Q: The target is thiamine-phosphate pyrophosphorylase from Campylobacterota, possibly a single domain of it.

Target sequence: MQKYLITSREFYTDTPAIFRNILHEQFARHRPTYALYRDKSNPNYDIQAAHFVEVCNQFETIKSFIHRDAELAKKLEATGVHLTSTQFDEITIAKELGLEVIISTHTHDEVIKAKKLGADAVTYSPVFASPGKGEPKGIKDLKDILNKCEIKVFALGGIVDSEQVKAIEETEAYGFASIRYFY

Starting binder: MKKLTPEEREAQFKELLPKLINRVKKAAKYLKAAEENKGNPVKAKEALDDYRRVSKPIPLIIKAML

Predicted complex (target, then binder):
């Protein structure tokens, strides 16, 4: 099962030297195969994203993803872009730039739409309870969408311990994504 | 670490000190939450986990300031 590490400013900071140190440590400890730089309101987003990609490149097995910004992902030579659920119309453009495309989804219809538009993978959230995210989907609902649609699915939302990871693994999902599990 | 001029070192200190103070305040908030929930081990452990996570950068911030 693939591991998708997501950064956050709260845990990784917005200071380049500190960010690089912590990120490298978490990569060495957890050995993810996917990583996402996510820091929506950082006024130095582009600079910090460059540090993120450079650290990913020190690990040959880590695919680097930039949140929302396909042009920046292309410029930095990241593996791909992770689009939000408001960016379905950007999937085709991002693929034409030569990027792998992951998109955030919250319903079965959105998963099916992402596949039709040519996304390489989706995140499906929230699988477990997450603050401010409404009712969790649960493991059964995740298993149902996995049976309906052939696309790489990362389970996301409220994943913080090995018991939850084991439950996701039993669904045969492609992987899972988390901030807190990898910290 | 790259060499910094005296002016750059002072600017880095001034930038990082309020970030350190804010982070220590967040850490203290989580410890207080753990104490307030000492009768509920599940919630107390969740607060201690948040304390651990928010505290992780503190030694690195201090090192960068010194």
């Amino acid at each position: 099962m693939q591991k998708y590490l997501i950064t956050s400013r709260e845990f990784y900071t917005d200071t380049p030297a500190i960010f690089r140190n912590i990120l490298h440590e978490q990569f060495a400890r957890h050995r993810p195969t996917y990583a996402l730089y996510r820091d929506k309101s950082n006024p130095n987003y582009d600079i910090q994203a460059a540090h993120f990609v450079e650290v990913c490149n020190q690990f040959e097995t880590i695919k680097s993803f930039i949140h929302r910004d396909a042009e920046l992902a292309k410029k930095l030579e990241a593996t791909g872009v992770h689009l939000t659920s408001t960016q379905f119309d950007e999937i085709t453009i991002a693929k034409e730039l030569g990027l792998e495309v992951i998109i955030s989804t919250h319903t079965h219809d959105e998963v099916i739409k992402a596949k039709k538009l040519g996304a390489d993978a989706v995140t499906y959230s929230p699988v477990f309870a997450s603050p401010g995210k409404g009712e969790p989907k649960g493991i059964k609902d995740l298993k149902d969408i996995l049976n309906k649609c052939e696309i790489k699915v990362f389970a996301l939302g409220g994943i913080v311990d090995s018991e939850q990871v084991k439950a996701i693994e039993e669904t045969e999902a492609y992987g899972f994504a988390s901030i807190r599990y990898f910290y | 670490m790259k060499k910094l001029t005296p002016e750059e070192r002072e600017a880095q200190f001034k930038e990082l000190l309020p970030k350190l103070i804010n982070r220590v305040k967040k850490a203290a908030k989580y410890l207080k939450a753990a104490e307030e929930n000492k009768g509920n081990p599940v919630k107390a452990k969740e607060a201690l986990d948040d304390y651990r996570r928010v505290s992780k950068p503190i030694p690195l911030i201090i090192k960068a300031m010194l």

A: All structures and outcomes here are computed, and none has been confirmed by experiment.

Q: What does K26R do in the binder's first helix?

A: The mutant ranks far worse, with no reliable binding pose. Binder Lys26 has no steady target contact and arginine keeps its charge, so the contacts leave this unexplained.

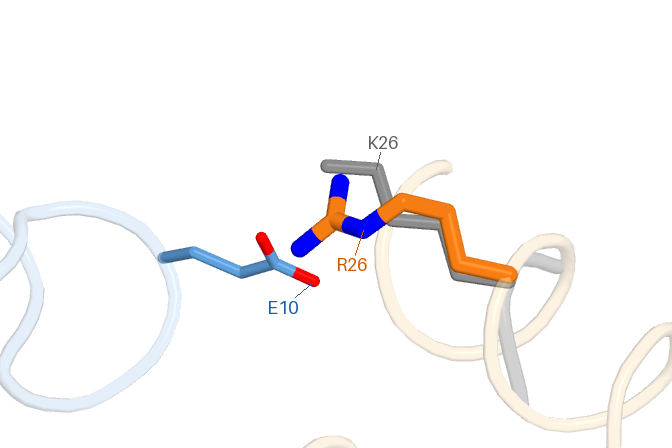
K26R near target Glu10, with the old side chain gray, the new one orange and target residues blue. Only one of the repeated predictions is pictured each time, with dashes for its possible hydrogen bonds; a bond that most other predictions lack is treated as absent in the text.

Q: What about L16F with K19R, in the same helix?

A: The modelled interaction gets weaker. Phe16 rests on target Thr15 as leucine does, and Arg19 keeps the salt bridge to target Asp14 while adding a hydrogen bond to Thr15. However, binder Ile61 loses target Ile18, which may outweigh that gain.

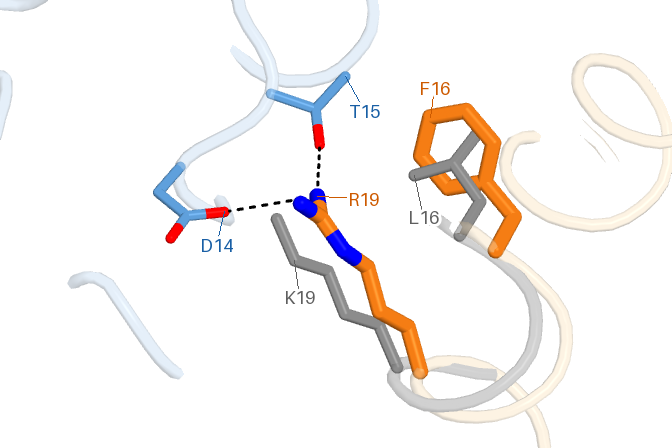
L16F and K19R with target Asp14 and Thr15.

Q: And V54A with L60N, in the second helix?

A: This ranks far worse and has no dependable pose. Binder Val54 only grazes target Glu10, but Leu60 lies against target Ile18, Asn21 and Ile22. Polar asparagine probably suits that largely greasy patch poorly, though the changes are not tested separately.

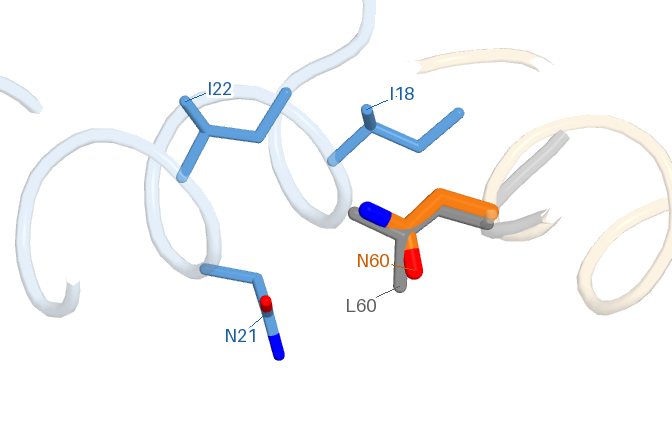
L60N overlaid on the template's pose, with target Ile18, Asn21 and Ile22.

Q: How does K56S with I61F fare?

A: It ranks worse, and the pose shifts. Binder Lys56 forms a salt bridge with target Glu25 and packs against Tyr183, whereas the short serine hydrogen-bonds to target Asn21 instead. Phe61 keeps isoleucine's contact with target Ile18 and adds Thr13.

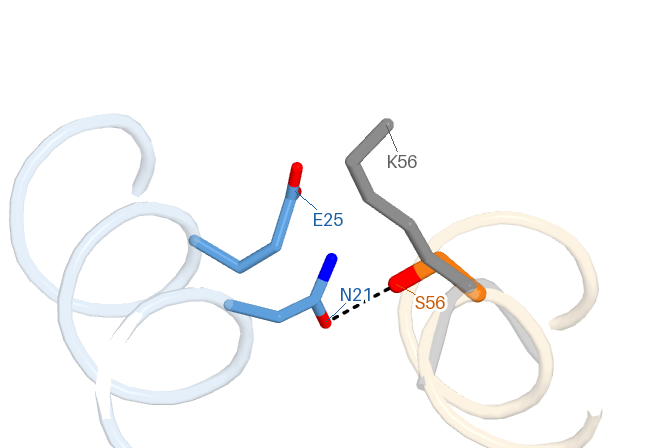
K56S with target Asn21 and Glu25, the old binder overlaid on the new pose.

Q: What happens with D50Y and K56L?

A: The modelled interaction weakens. Binder Asp50 hardly reaches target Arg180, while Tyr50 hydrogen-bonds to it and packs against it and Phe11. Binder Lys26 also gains a salt bridge to target Glu10. Leu56 retains target Tyr183 but cannot pair with Glu25, a possible reason for the net loss.

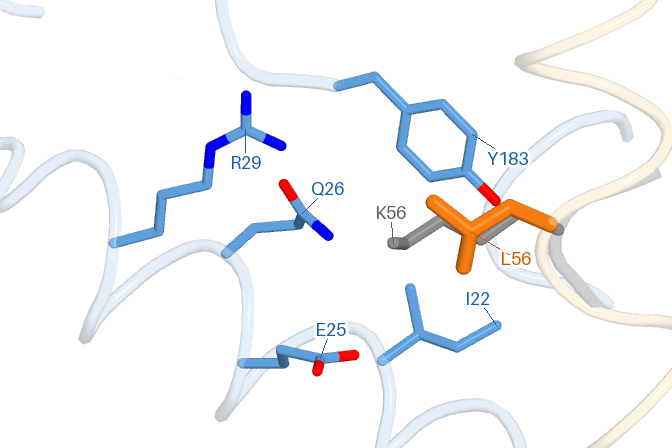
K56L with target Ile22, Glu25, Gln26, Arg29 and Tyr183.

Q: What does R53K do?

A: The ranking is essentially unchanged, so the template stays. Like arginine, Lys53 lies against target Phe11, Arg180 and Tyr183, despite sharing Arg180's charge. Its hydrogen bond to the Arg180 backbone disappears, as does binder Arg52's to the Tyr183 backbone, suggesting that these bonds are dispensable here.

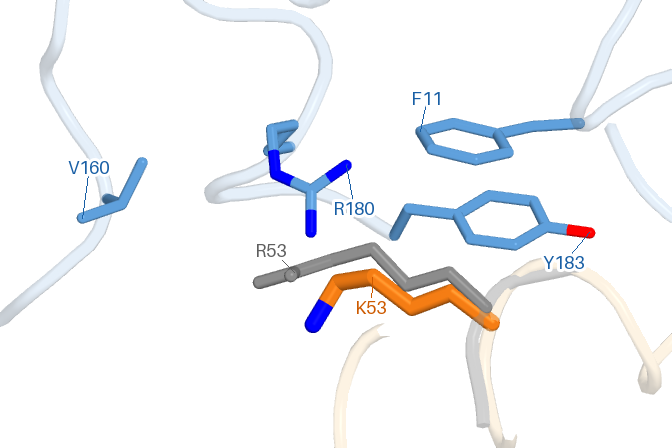
R53K with target Phe11, Val160, Arg180 and Tyr183.

Q: And L16M with K19Y?

A: The mutant ranks far worse, and its placement is uncertain. In the template, Leu16 touches target Thr15 and Lys19 pairs with target Asp14. Tyrosine cannot form that salt bridge, though methionine may share the blame.

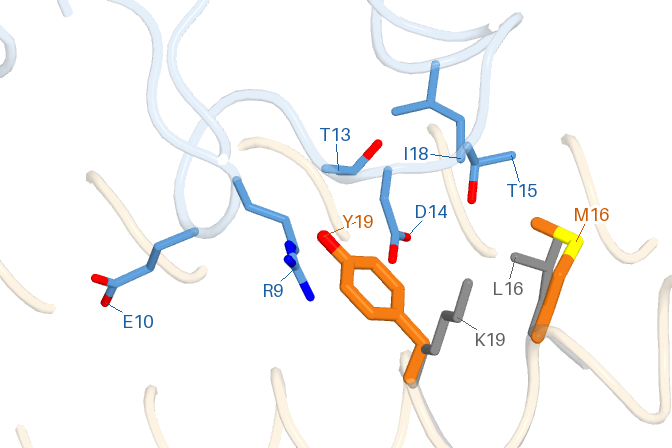
L16M and K19Y overlaid on the template's pose, with target Arg9, Glu10, Thr13, Asp14, Thr15 and Ile18.

Q: What about I61F alone?

A: The modelled interaction gets stronger, and this becomes the template. The larger ring reaches target Thr13 as well as Ile18, probably filling the space better, even though binder Lys56 loses its bridge to target Glu25 in this model. That points to K56S as the liability in the earlier pairing.

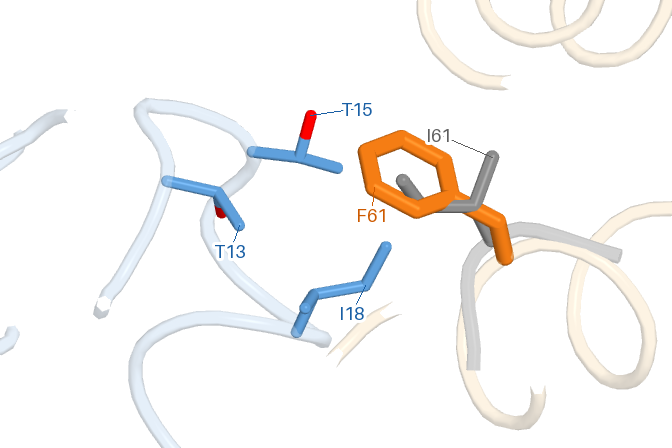
I61F with target Thr13, Thr15 and Ile18.

Q: How do E15S and R23Q affect the first helix?

A: Together they rank better, and both enter the template. Binder position 15 has no steady target contact either way, and Gln23 keeps arginine's hydrogen bond to the backbone of target Glu10. The gains appear elsewhere: binder Tyr30 hydrogen-bonds to Glu10, Val54 packs against it, and Arg53 bonds to the backbone of target Tyr183. The helices may settle more closely, but neither change can be credited alone.

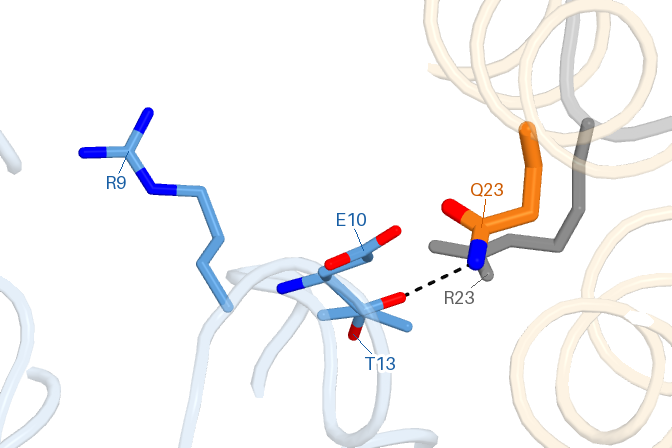
R23Q with target Arg9, Glu10 and Thr13.

Q: What follows from D50N with L60Y?

A: A much weaker modelled interaction. Binder Asp50 forms a salt bridge with target Arg180 in this template, which neutral asparagine gives up. Tyr60 keeps leucine's contacts with target Ile18 and Ile22, touches Asn21 and hydrogen-bonds to Glu25. Yet the new bonds from binder Tyr30 and Arg53 vanish, so its bulk may disturb the fit.

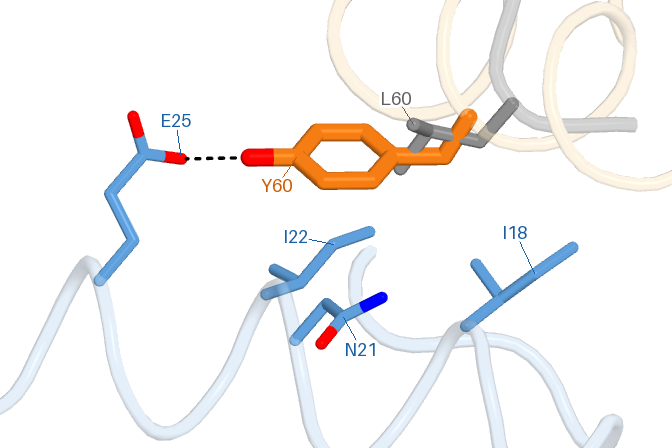
L60Y with target Ile18, Asn21, Ile22 and Glu25.

Q: And Y30E with F61W?

A: This mutant ranks far worse, without a trustworthy pose. Glutamate replaces the tyrosine that bonds to target Glu10, potentially setting like charges together. Tryptophan may also be too large for phenylalanine's place against target Thr13 and Ile18.

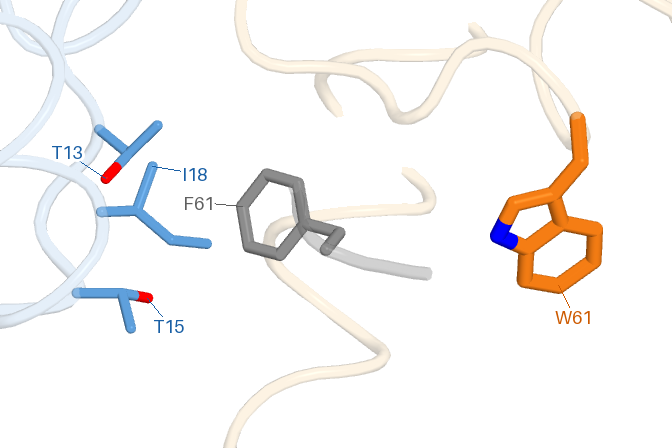
F61W overlaid on the template's pose, with target Thr13, Thr15 and Ile18.

Q: What do Y30F and R52A do?

A: The modelled interaction gets far weaker. Phe30 lacks the hydroxyl that bonds to target Glu10, and Ala52 loses arginine's bond to the backbone of target Tyr183. Neither keeps a steady contact. Binder Arg53's bond to Tyr183 and Lys56's bridge to target Glu25 also go, suggesting wider loosening.

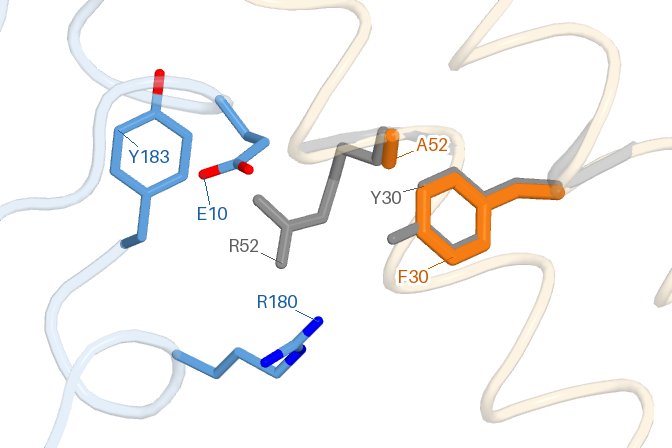
Y30F and R52A with target Glu10, Arg180 and Tyr183.

Q: What about K63A, near the binder's end?

A: It ranks about level and is not carried forward. Neither lysine nor alanine steadily touches the target, which fits the lack of effect.

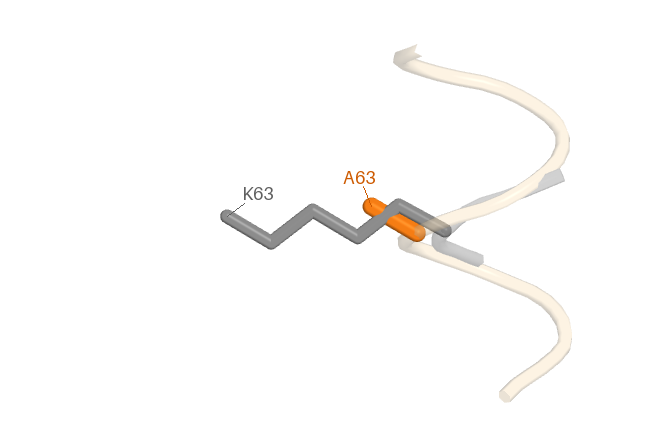
K63A, with no target residue close enough to draw.

Q: How does Q23H with K56Q fare?

A: It ranks much worse. His23 merely brushes target Glu10 and Thr13, losing glutamine's backbone bond, and binder Val54 loses Glu10 too. Gln56 stays against target Tyr183 but gives up lysine's contact with Ile22 and salt bridge to Glu25. Losses on either helix could contribute.

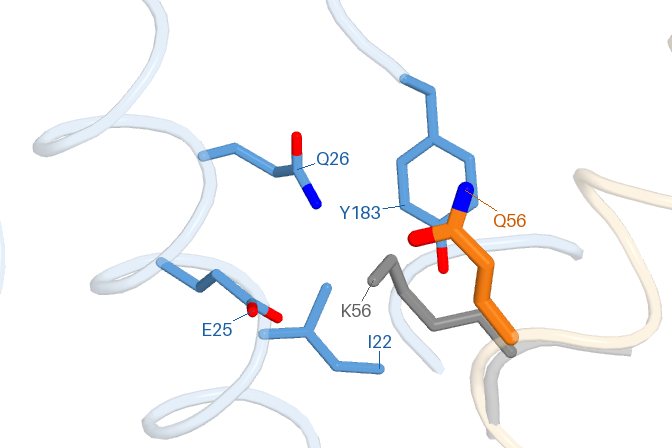
K56Q with target Ile22, Glu25, Gln26 and Tyr183.

Q: And R53F?

A: The modelled interaction weakens sharply. The ring still packs against target Phe11, Arg180 and Tyr183, but lacks arginine's backbone hydrogen bonds. Binder Arg52 loses its bond to Tyr183, and Lys56 its bridge to target Glu25. Since lysine is tolerated in the starting design, the site seems to prefer a long, flexible, positive side chain.

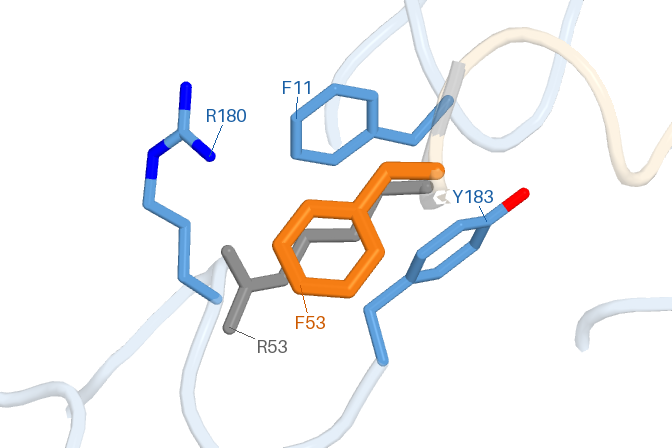
R53F with target Phe11, Arg180 and Tyr183.

Q: What happens with K29E and A64E?

A: The pair ranks better and joins the template. Glu64 reaches target Ile18, presumably with the carbon stretch of its side chain, where alanine has no steady contact. Binder position 29 makes no steady contact before or after. The added packing or the more negative overall charge could be responsible.

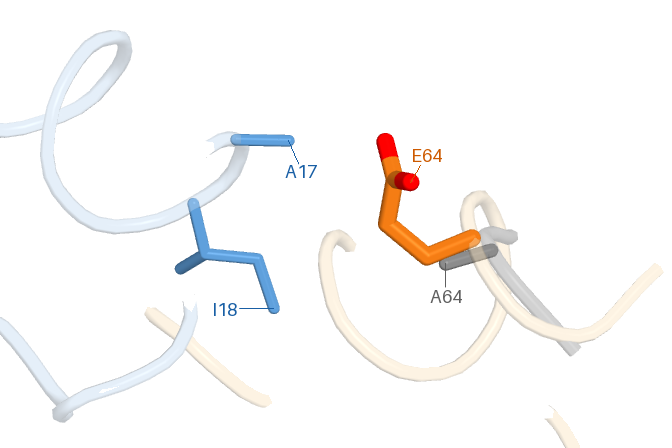
A64E with target Ala17 and Ile18.

Q: What about Q23F with K56A?

A: The modelled interaction is far weaker. Phe23 leans on target Thr13 but cannot supply glutamine's bond to the Glu10 backbone. Ala56 scarcely reaches target Tyr183 and loses lysine's contacts with Ile22 and Glu25. Both changes remove polar links, and their shares cannot be separated.

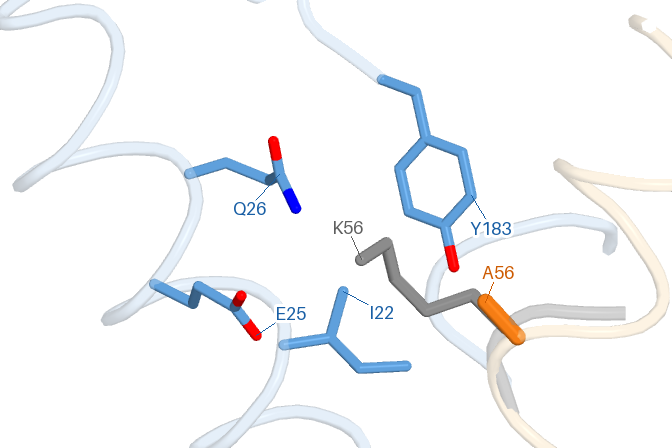
K56A with target Ile22, Glu25, Gln26 and Tyr183.

Q: And Y30K with R53W?

A: This ranks far worse. Lys30 trades tyrosine's hydrogen bond to target Glu10 for a salt bridge. Trp53 packs against target Phe11 and Tyr183 but loses Arg180 and arginine's backbone bonds. Binder Arg52 and Lys56 both lose Tyr183, and Glu64 slips from target Ile18 to Ala17. Given R53F, the ring is the likelier cause.

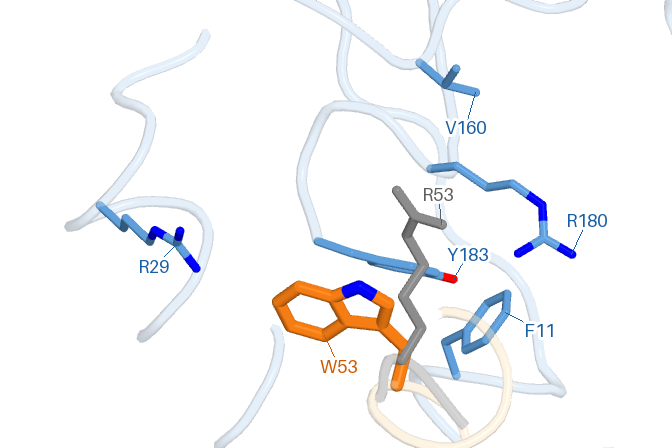
R53W with target Phe11, Arg29, Val160, Arg180 and Tyr183.

Q: Which design is best overall?

A: The template carrying E15S, R23Q, K29E, I61F and A64E. It ranks far better than the start, and its interface is predicted with confidence.

Final binder: MKKLTPEEREAQFKSLLPKLINQVKKAAEYLKAAEENKGNPVKAKEALDDYRRVSKPIPLFIKEML

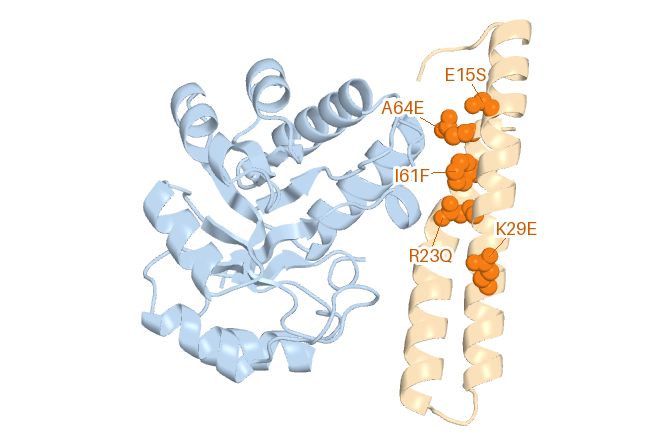
The final complex, with the target pale blue, the binder pale orange and side chains that differ from the start as orange spheres.

Q: What does this target want from a binder?

A: The predictions favor nonpolar packing from the second helix, with Pro57, Leu60 and Phe61 covering target Thr13, Ile18 and Ile22, and Val54 against target Glu10 and Phe11. Phenylalanine beats isoleucine at binder position 61, and Glu64 may usefully extend that surface.

Alongside, they favor long, positive side chains: Arg53 against target Phe11, Arg180 and Tyr183, Arg52 at the Tyr183 backbone, and Lys56 by target Glu25. Binder Asp50 supplies a partner for Arg180. On the first helix, Gln23 and Tyr30 hydrogen-bond to target Glu10, Lys19 pairs with target Asp14, and Leu16 rests on target Thr15.

The predictions argue against an aromatic ring at binder position 53 and against K26R. Mutants that replace Lys56, Leu60 or Tyr30, or put tryptophan at 61, also rank worse, though always alongside another change. An extra contact is not enough on its own, as several mutants gain one while losing others and rank worse.